User: The target is RuvA, a bacterial protein that binds Holliday junctions in DNA, and the binder is a nanobody.

Target: MIAFLEGTVQNKPEKALIINVGGMGYLVQVPEIVWTETEIGEAISLYIHTHVREDDLSLFGFPTLSDLTFFKQLISVSGIGPKTGLEFFNTNTSIIKGAILSSDIAILSRTPGIGKKTAERMILELRSKIDPNEVEQRTHGHITENIDEDAMDALMSLGYSRGQVYRVLAKAGEAFENTEDCIKYFLQNV

Starting nanobody: QVQLVESGGGLVQPGGSLRLSCAASGSISNIRRSGWYRQAPGKQRELVAHIYANGRADYADSVKGRFTISRDNAKNTVYLQMNSLKPEDTAVYYCNEEQRVFDSLSRYLATTYDSWGQGTQVTVSS

Structure prediction before any mutation:
Amino acid sequence: MIAFLEGTVQNKPEKALIINVGGMGYLVQVPEIVWTETEIGEAISLYIHTHVREDDLSLFGFPTLSDLTFFKQLISVSGIGPKTGLEFFNTNTSIIKGAILSSDIAILSRTPGIGKKTAERMILELRSKIDPNEVEQRTHGHITENIDEDAMDALMSLGYSRGQVYRVLAKAGEAFENTEDCIKYFLQNV
Amino acid sequence: QVQLVESGGGLVQPGGSLRLSCAASGSISNIRRSGWYRQAPGKQRELVAHIYANGRADYADSVKGRFTISRDNAKNTVYLQMNSLKPEDTAVYYCNEEQRVFDSLSRYLATTYDSWGQGTQVTVSS
């Protein structure tokens, strides 16, 4: 199995990176934020899930081992394949982990491909596996840890991606007083 | 932390050459790109050249054909070869390294950290 890759970004096909490792190109499917924030020619290191079927070998890559671990937990749930599991990484995964611990089906069902039954299976199968300390951890001092989810939902309804919204709002230096001010800031800095 | 040490600046006559060096030390990981910037008196700091880990380089129009950026990955050192120097090239030259850190996908953040050298003076005068 392939568990880790370190190399340079050769190309960026849709939702994936081709990582050049000593002249060998690996096609690695990645979360949206990794794809949008990585440029051709940059150095990158990823933790890899190797997904093997009889007629398919796919690689899924994550910047941290913690994210890879959570991805493996997600795809262990009946009804969640690797592509669906990757969709959870287009949302703040601390929110997903919190929703599992609090049995919040509505939040879990926001992810494309996740219905009520699958969300119930996630809660049942994963709640004992989620470390409560992984919810709302602040390890790097970044100001976007308290992103207004109502503002996020509004901006995404206007056609912006979650990763794009996070990237712009990360530039702010302080929390916003309300959803309206958050949205104004985004639109002025997009 | 990345620490950057610049060298190779000085006084040179028009048409002369200088080679700037930027040695990087400390925690060197996930380098997005390295570069040289310059700031002349009374002007804003401007890009001179960037180089990526794969060797791709970009140049400001004002230095194309005269300046060459290169990287020795084994020494963690970035060079700027400056040929056919003009009085307009007189400035303080700064080395920059950009590192990318994915803070945690649970917060959906990618952060670029910039490290800067102290600058080295280049003076082109007859």

Where does it sit?

Advisor: On a surface that combines an acidic stretch, E37 to E42, with a nonpolar patch around V34 and P63. All structures and outcomes here are computed, with effects on binding inferred from models of the complex rather than measured. Numbering is sequential along each chain.

The binder's R32 in CDR1 forms salt bridges with target E39 and E42, and R100 in CDR3 with E37 and E42. In CDR2, Y52 rests on G41, while A53 and N54 hydrogen-bond to it backbone to backbone. CDR3 also brings the hydrophobic F102, L105 and Y108. This design is the first reference, the best so far against which each variant is compared.

User: What does A53I/F102L/S106G do?

Advisor: It ranks lower. Binder A53 lay against target A43, F102 against V34, E37 and P63, and the S106 backbone bonded to N92. The variant has no reliable pose, so losing the aromatic ring is only one possible cause.

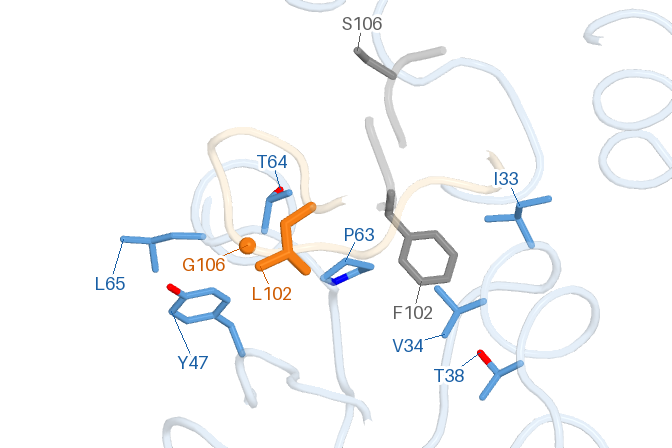
F102L and S106G on the reference pose near target V34 and P63, with old side chains gray, new ones orange and target residues blue. The close-ups each come from a single predicted structure, whose polar contacts are dashed; a bond that most other predictions lack is treated as absent in the text.

User: And L105I/L109I/T111I in CDR3?

Advisor: The ranking is essentially unchanged. Binder position 105 gives up target P31, P63, D67 and F89, and F102 loses E37, but I109 gains Y166 and I111 gains G163. The changes may cancel, and the reference stays.

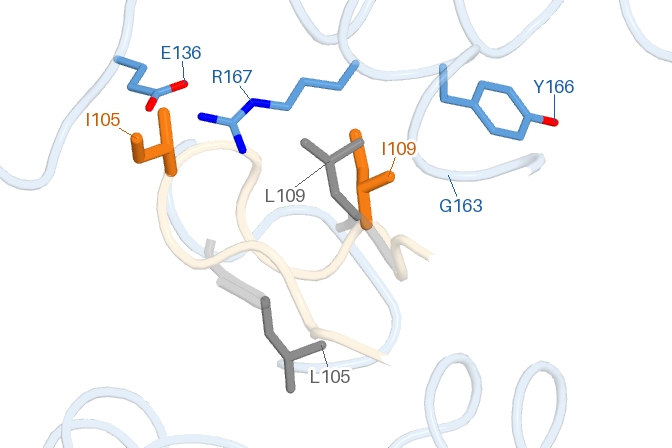
L105I and L109I near target E136, Y166 and R167, with the old binder overlaid on the new pose.

User: What about N30L/N54Y/L105F/Y108E?

Advisor: Predicted affinity falls sharply. Binder N30 only grazed the target, but N54 lay against G41, L105 against P63 and F89, and Y108 against F89, N90, N92 and Y166. Added bulk or charge could disturb these fits, though no dependable pose shows which.

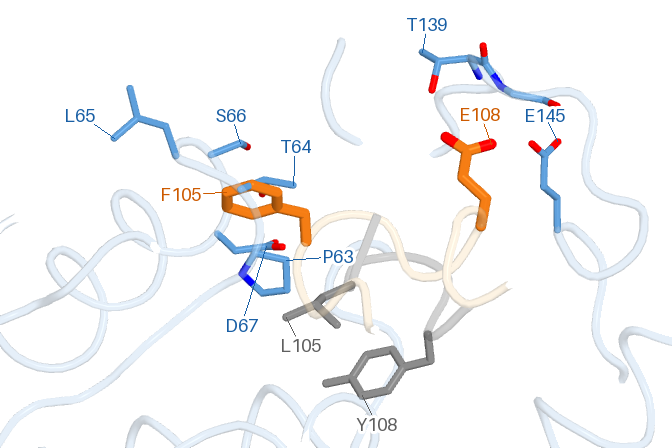
L105F and Y108E on the reference pose near target P63, D67 and E145.

User: How does D103E/R107N/Y108G/Y113T fare?

Advisor: It comes out level in the prediction and is not kept. Binder positions 103 and 113 make no lasting contact before or after, and 107 stays marginal. Glycine at 108 surrenders the tyrosine's packing, while A110 picks up target I33. That ring appears dispensable in this setting.

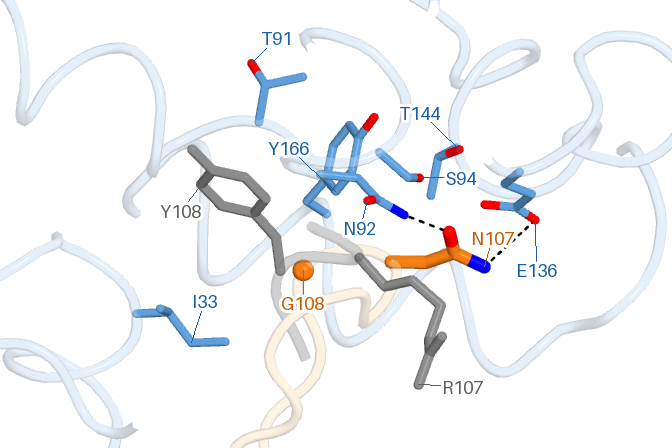
Y108G and R107N near target I33, N92 and Y166.

User: Then N54K/L105I/Y108F?

Advisor: The modelled interface deteriorates, and no trustworthy pose emerges. The binder's L105I and removal of the whole Y108 side chain were each tolerated in other combinations. That casts suspicion on the long, charged lysine beside target G41, without isolating it.

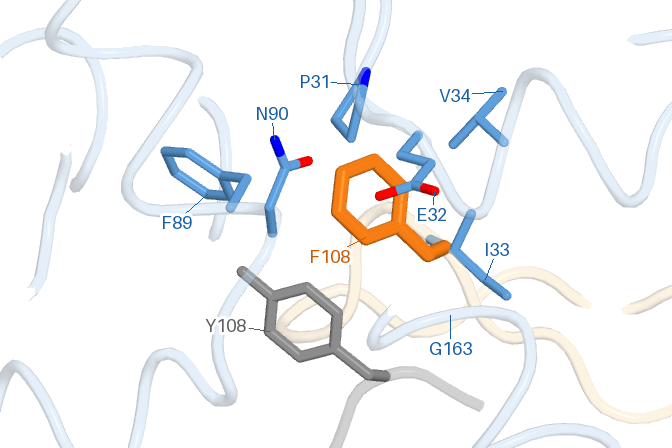
Y108F on the reference pose near target I33, F89 and N90.

User: What happens with Y52A/R100G/Y108L?

Advisor: It is computed to be strongly unfavorable. The binder loses the ring covering target G41 and the arginine bridging E37 and E42, while position 108 shrinks. Placement becomes uncertain. Removing a positive charge from this acidic surface is a plausible contributor.

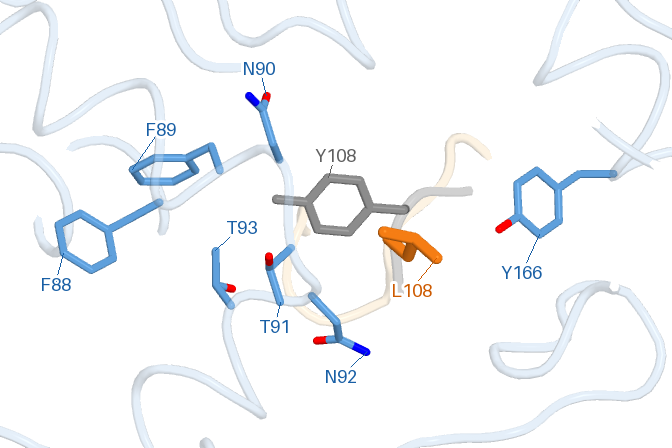
Y108L near target F89, N92 and Y166.

User: And R56K/A110G?

Advisor: This variant comes out behind in the prediction. Binder R56 just brushed target I40, and A110 rested on E37. Glycine may loosen CDR3, but with no convincing pose the contacts leave the drop unexplained.

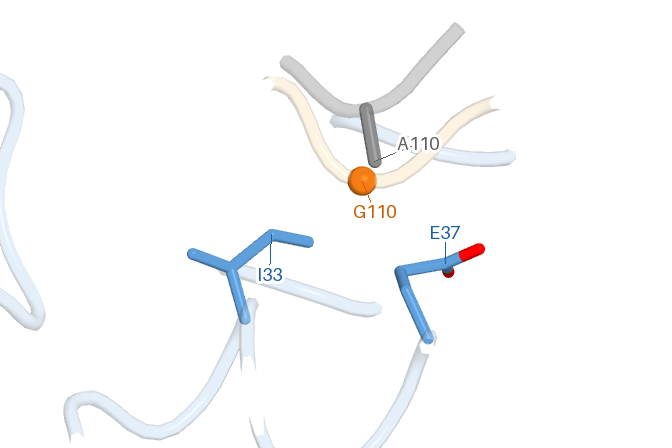
A110G on the reference pose near target I33 and E37.

User: What does Y52H/T111R give?

Advisor: A lower rank, with no settled pose. Binder histidine offers a smaller, more polar ring to target G41, and the arginine adds bulk and charge where T111 made no consistent contact. Either could be responsible.

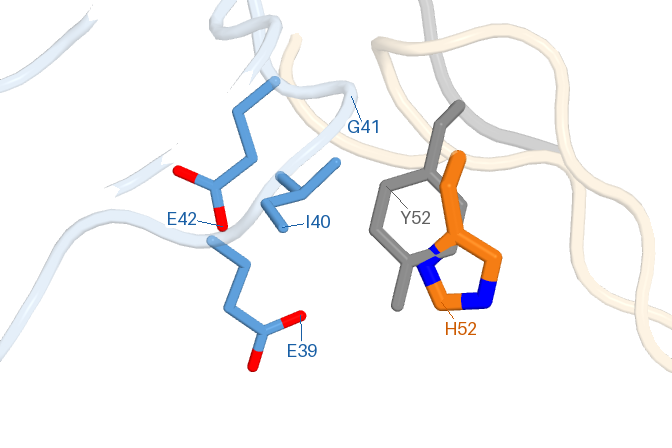
Y52H on the reference pose near target E39, G41 and E42.

User: How about F102W/S104D?

Advisor: The modelled interface improves, making this the new reference. Binder W102 keeps target V34, E37 and P63, and its larger ring may cover them more fully. D104 reaches T64, where serine had no stable partner. The pose also moves, so neither edit earns sole credit.

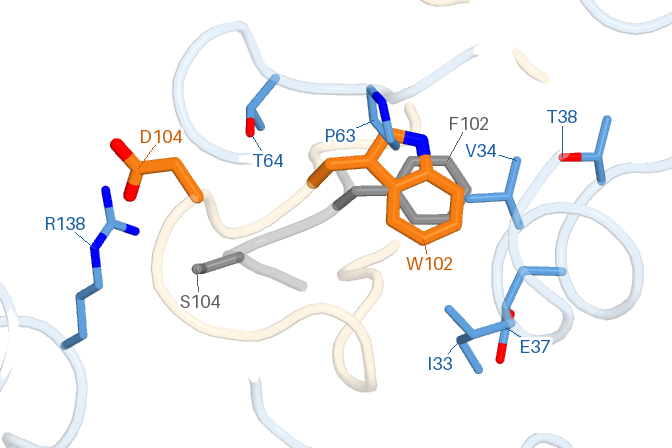
F102W and S104D near target V34, P63 and T64.

User: From there, W102F/D104S/S106G/R107E?

Advisor: It ranks much lower and has no credible pose. It undoes the binder's tryptophan and aspartate, whose joint gain is presumably lost. S106 only skimmed target N92 and R107 had no regular partner, so any further harm might come from loop flexibility or reversed charge.

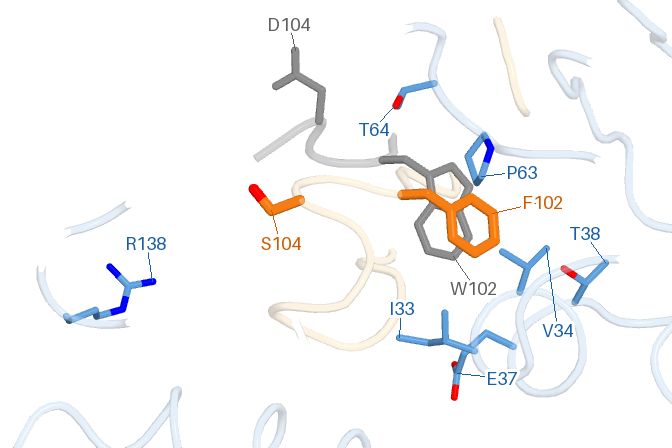
W102F and D104S near target V34, P63 and T64.

User: What about Y52F/A53R/N54G in CDR2?

Advisor: Predicted affinity falls. Binder F52 still packs around target G41 but lacks the hydroxyl for the hydrogen bond that Y52 makes to E39 in the reference. The pose shifts, and positions 53 and 54 both lose their backbone bonds to G41. This suggests that a close backbone fit matters more here than an extra positive charge.

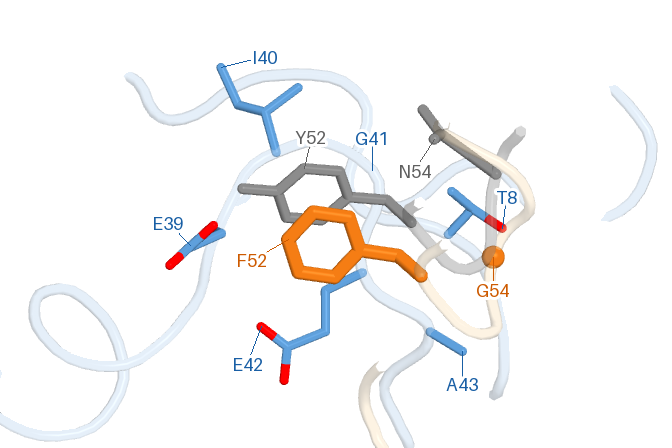
Y52F and N54G near target T8, E39 and G41.

User: And N30T/R56F/Y108E?

Advisor: The modelled interface deteriorates severely, leaving no reliable pose. Binder N30 and R56 were peripheral, whereas Y108 lay against target I33, T91, N92 and Y166 and bonded to the N90 and T91 backbone. Both variants with glutamate at 108 do very poorly while one with glycine held level, so the charge may be the problem.

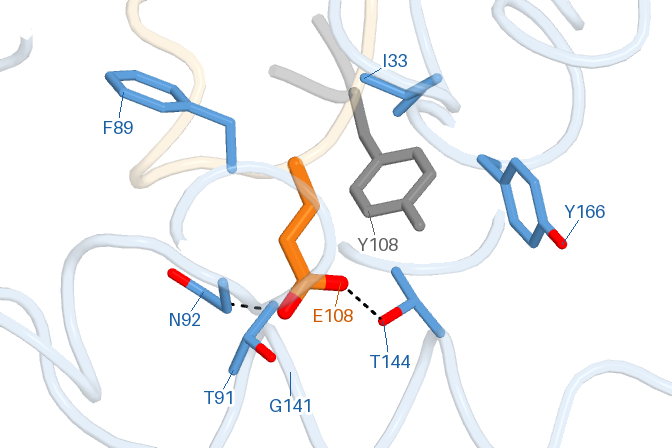
Y108E near target I33, T91 and Y166.

User: How does R32K/L105D/L109P do?

Advisor: It comes out ahead in the prediction and becomes the reference. Binder K32 keeps the salt bridge to target E39 but only packs against E42. Leucine 105 had little contact left, and aspartate there hydrogen-bonds to H140. Position 109, previously free, now grazes R167, and its proline may stiffen the loop. As the pose shifts, binder Q1, Y108 and T112 gain contacts with target V190, R162 and S161 respectively.

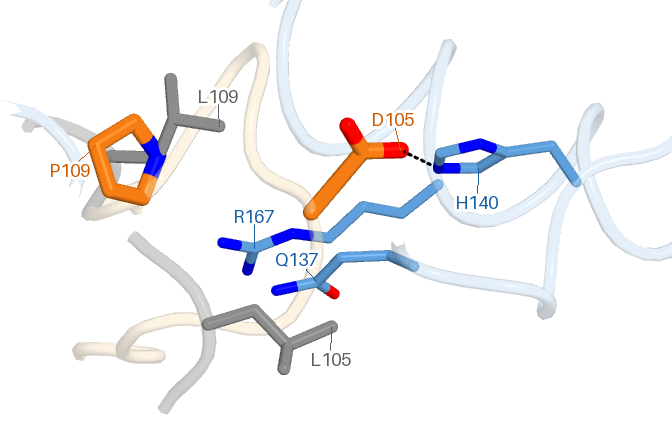
L105D and L109P near target Q137, H140 and R167, with the old binder overlaid on the new pose.

User: What of K32Y/R56W/R107W?

Advisor: The variant ranks far lower. Three positive binder residues turn aromatic: K32, which paired with target E39; R56, which bonded to the I40 backbone; and R107, which lay on Y166. The pose is unresolved, but shedding so much positive charge probably suits this acidic site poorly.

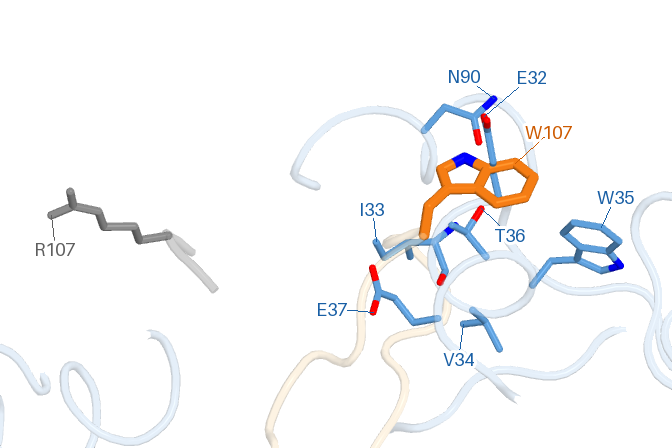
R107W on the reference pose near target I33, W35 and E37.

User: And A53V/R107Y/A110P/Y113E?

Advisor: Predicted affinity rises, and these edits are kept. Binder V53 retains the backbone bond to target G41 and the packing on A43. Y107 trades Y166 for N90, T91, N92 and R162, also bonding to R162 through its backbone. P110 stays on E37, while position 113 lets go of Q164 and R167.

The pose moves again. Binder N30 gains a bond to target S45, and R100 and D103 gain salt bridges to E39 and R138. Q1 loses its bond to V190, K32 its packing on E39, and N54 its packing on T8. The broad fit of Y107 may help, but no edit is isolated.

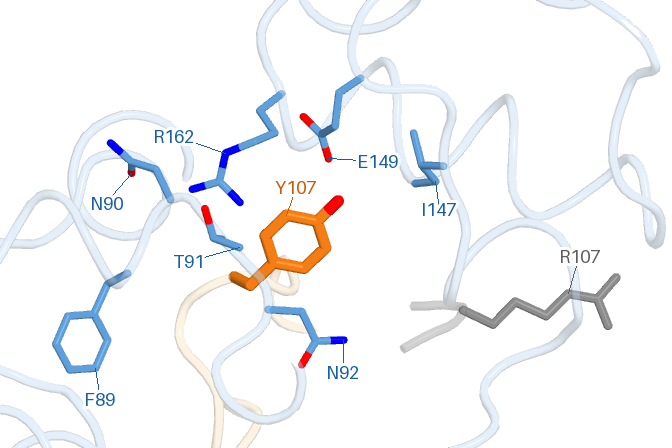
R107Y near target N90, N92 and R162, with the old binder overlaid on the new pose.

User: Which design is best overall?

Advisor: That one, carrying R32K/A53V/F102W/S104D/L105D/R107Y/L109P/A110P/Y113E. It ranks far higher than the start, though its predicted interface is only moderately certain.

Final nanobody: QVQLVESGGGLVQPGGSLRLSCAASGSISNIKRSGWYRQAPGKQRELVAHIYVNGRADYADSVKGRFTISRDNAKNTVYLQMNSLKPEDTAVYYCNEEQRVWDDDSYYPPTTEDSWGQGTQVTVSS

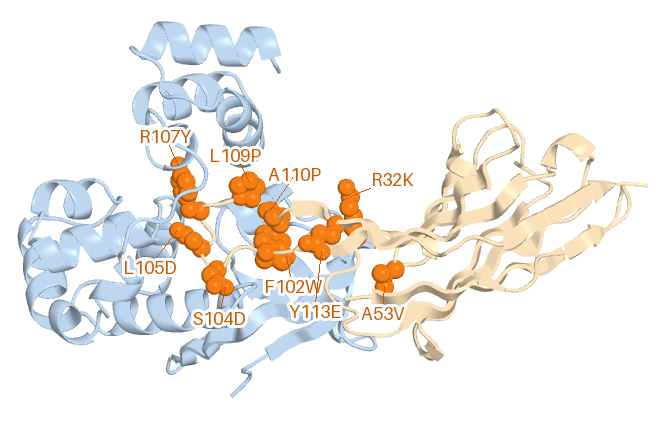
The whole final complex, with the target pale blue, the binder pale orange and side chains that differ from the start as orange spheres.

User: So what does this target want from a binder?

Advisor: The predictions favor positive side chains at binder 32 and 100, facing the target's E37, E39 and E42. They favor tyrosine at 52 and compact residues at 53 and 54 that preserve backbone bonds to G41, plus a large aromatic at 102 over V34 and P63.

Further along CDR3, the best model has polar residues at 103 to 106, reaching target R138, S66, T93 and D67, although D105 sits close to the like-charged D67. Tyrosines at 107 and 108 cover the region around N92, R162 and Y166, and prolines at 109 and 110 rest by E37.

The predictions argue against removing the positive charges, placing long or bulky side chains at 53 or 54, glutamate at 108, and glycine at 106 or 110. Every edit came in a combination, so each of these preferences is an inference.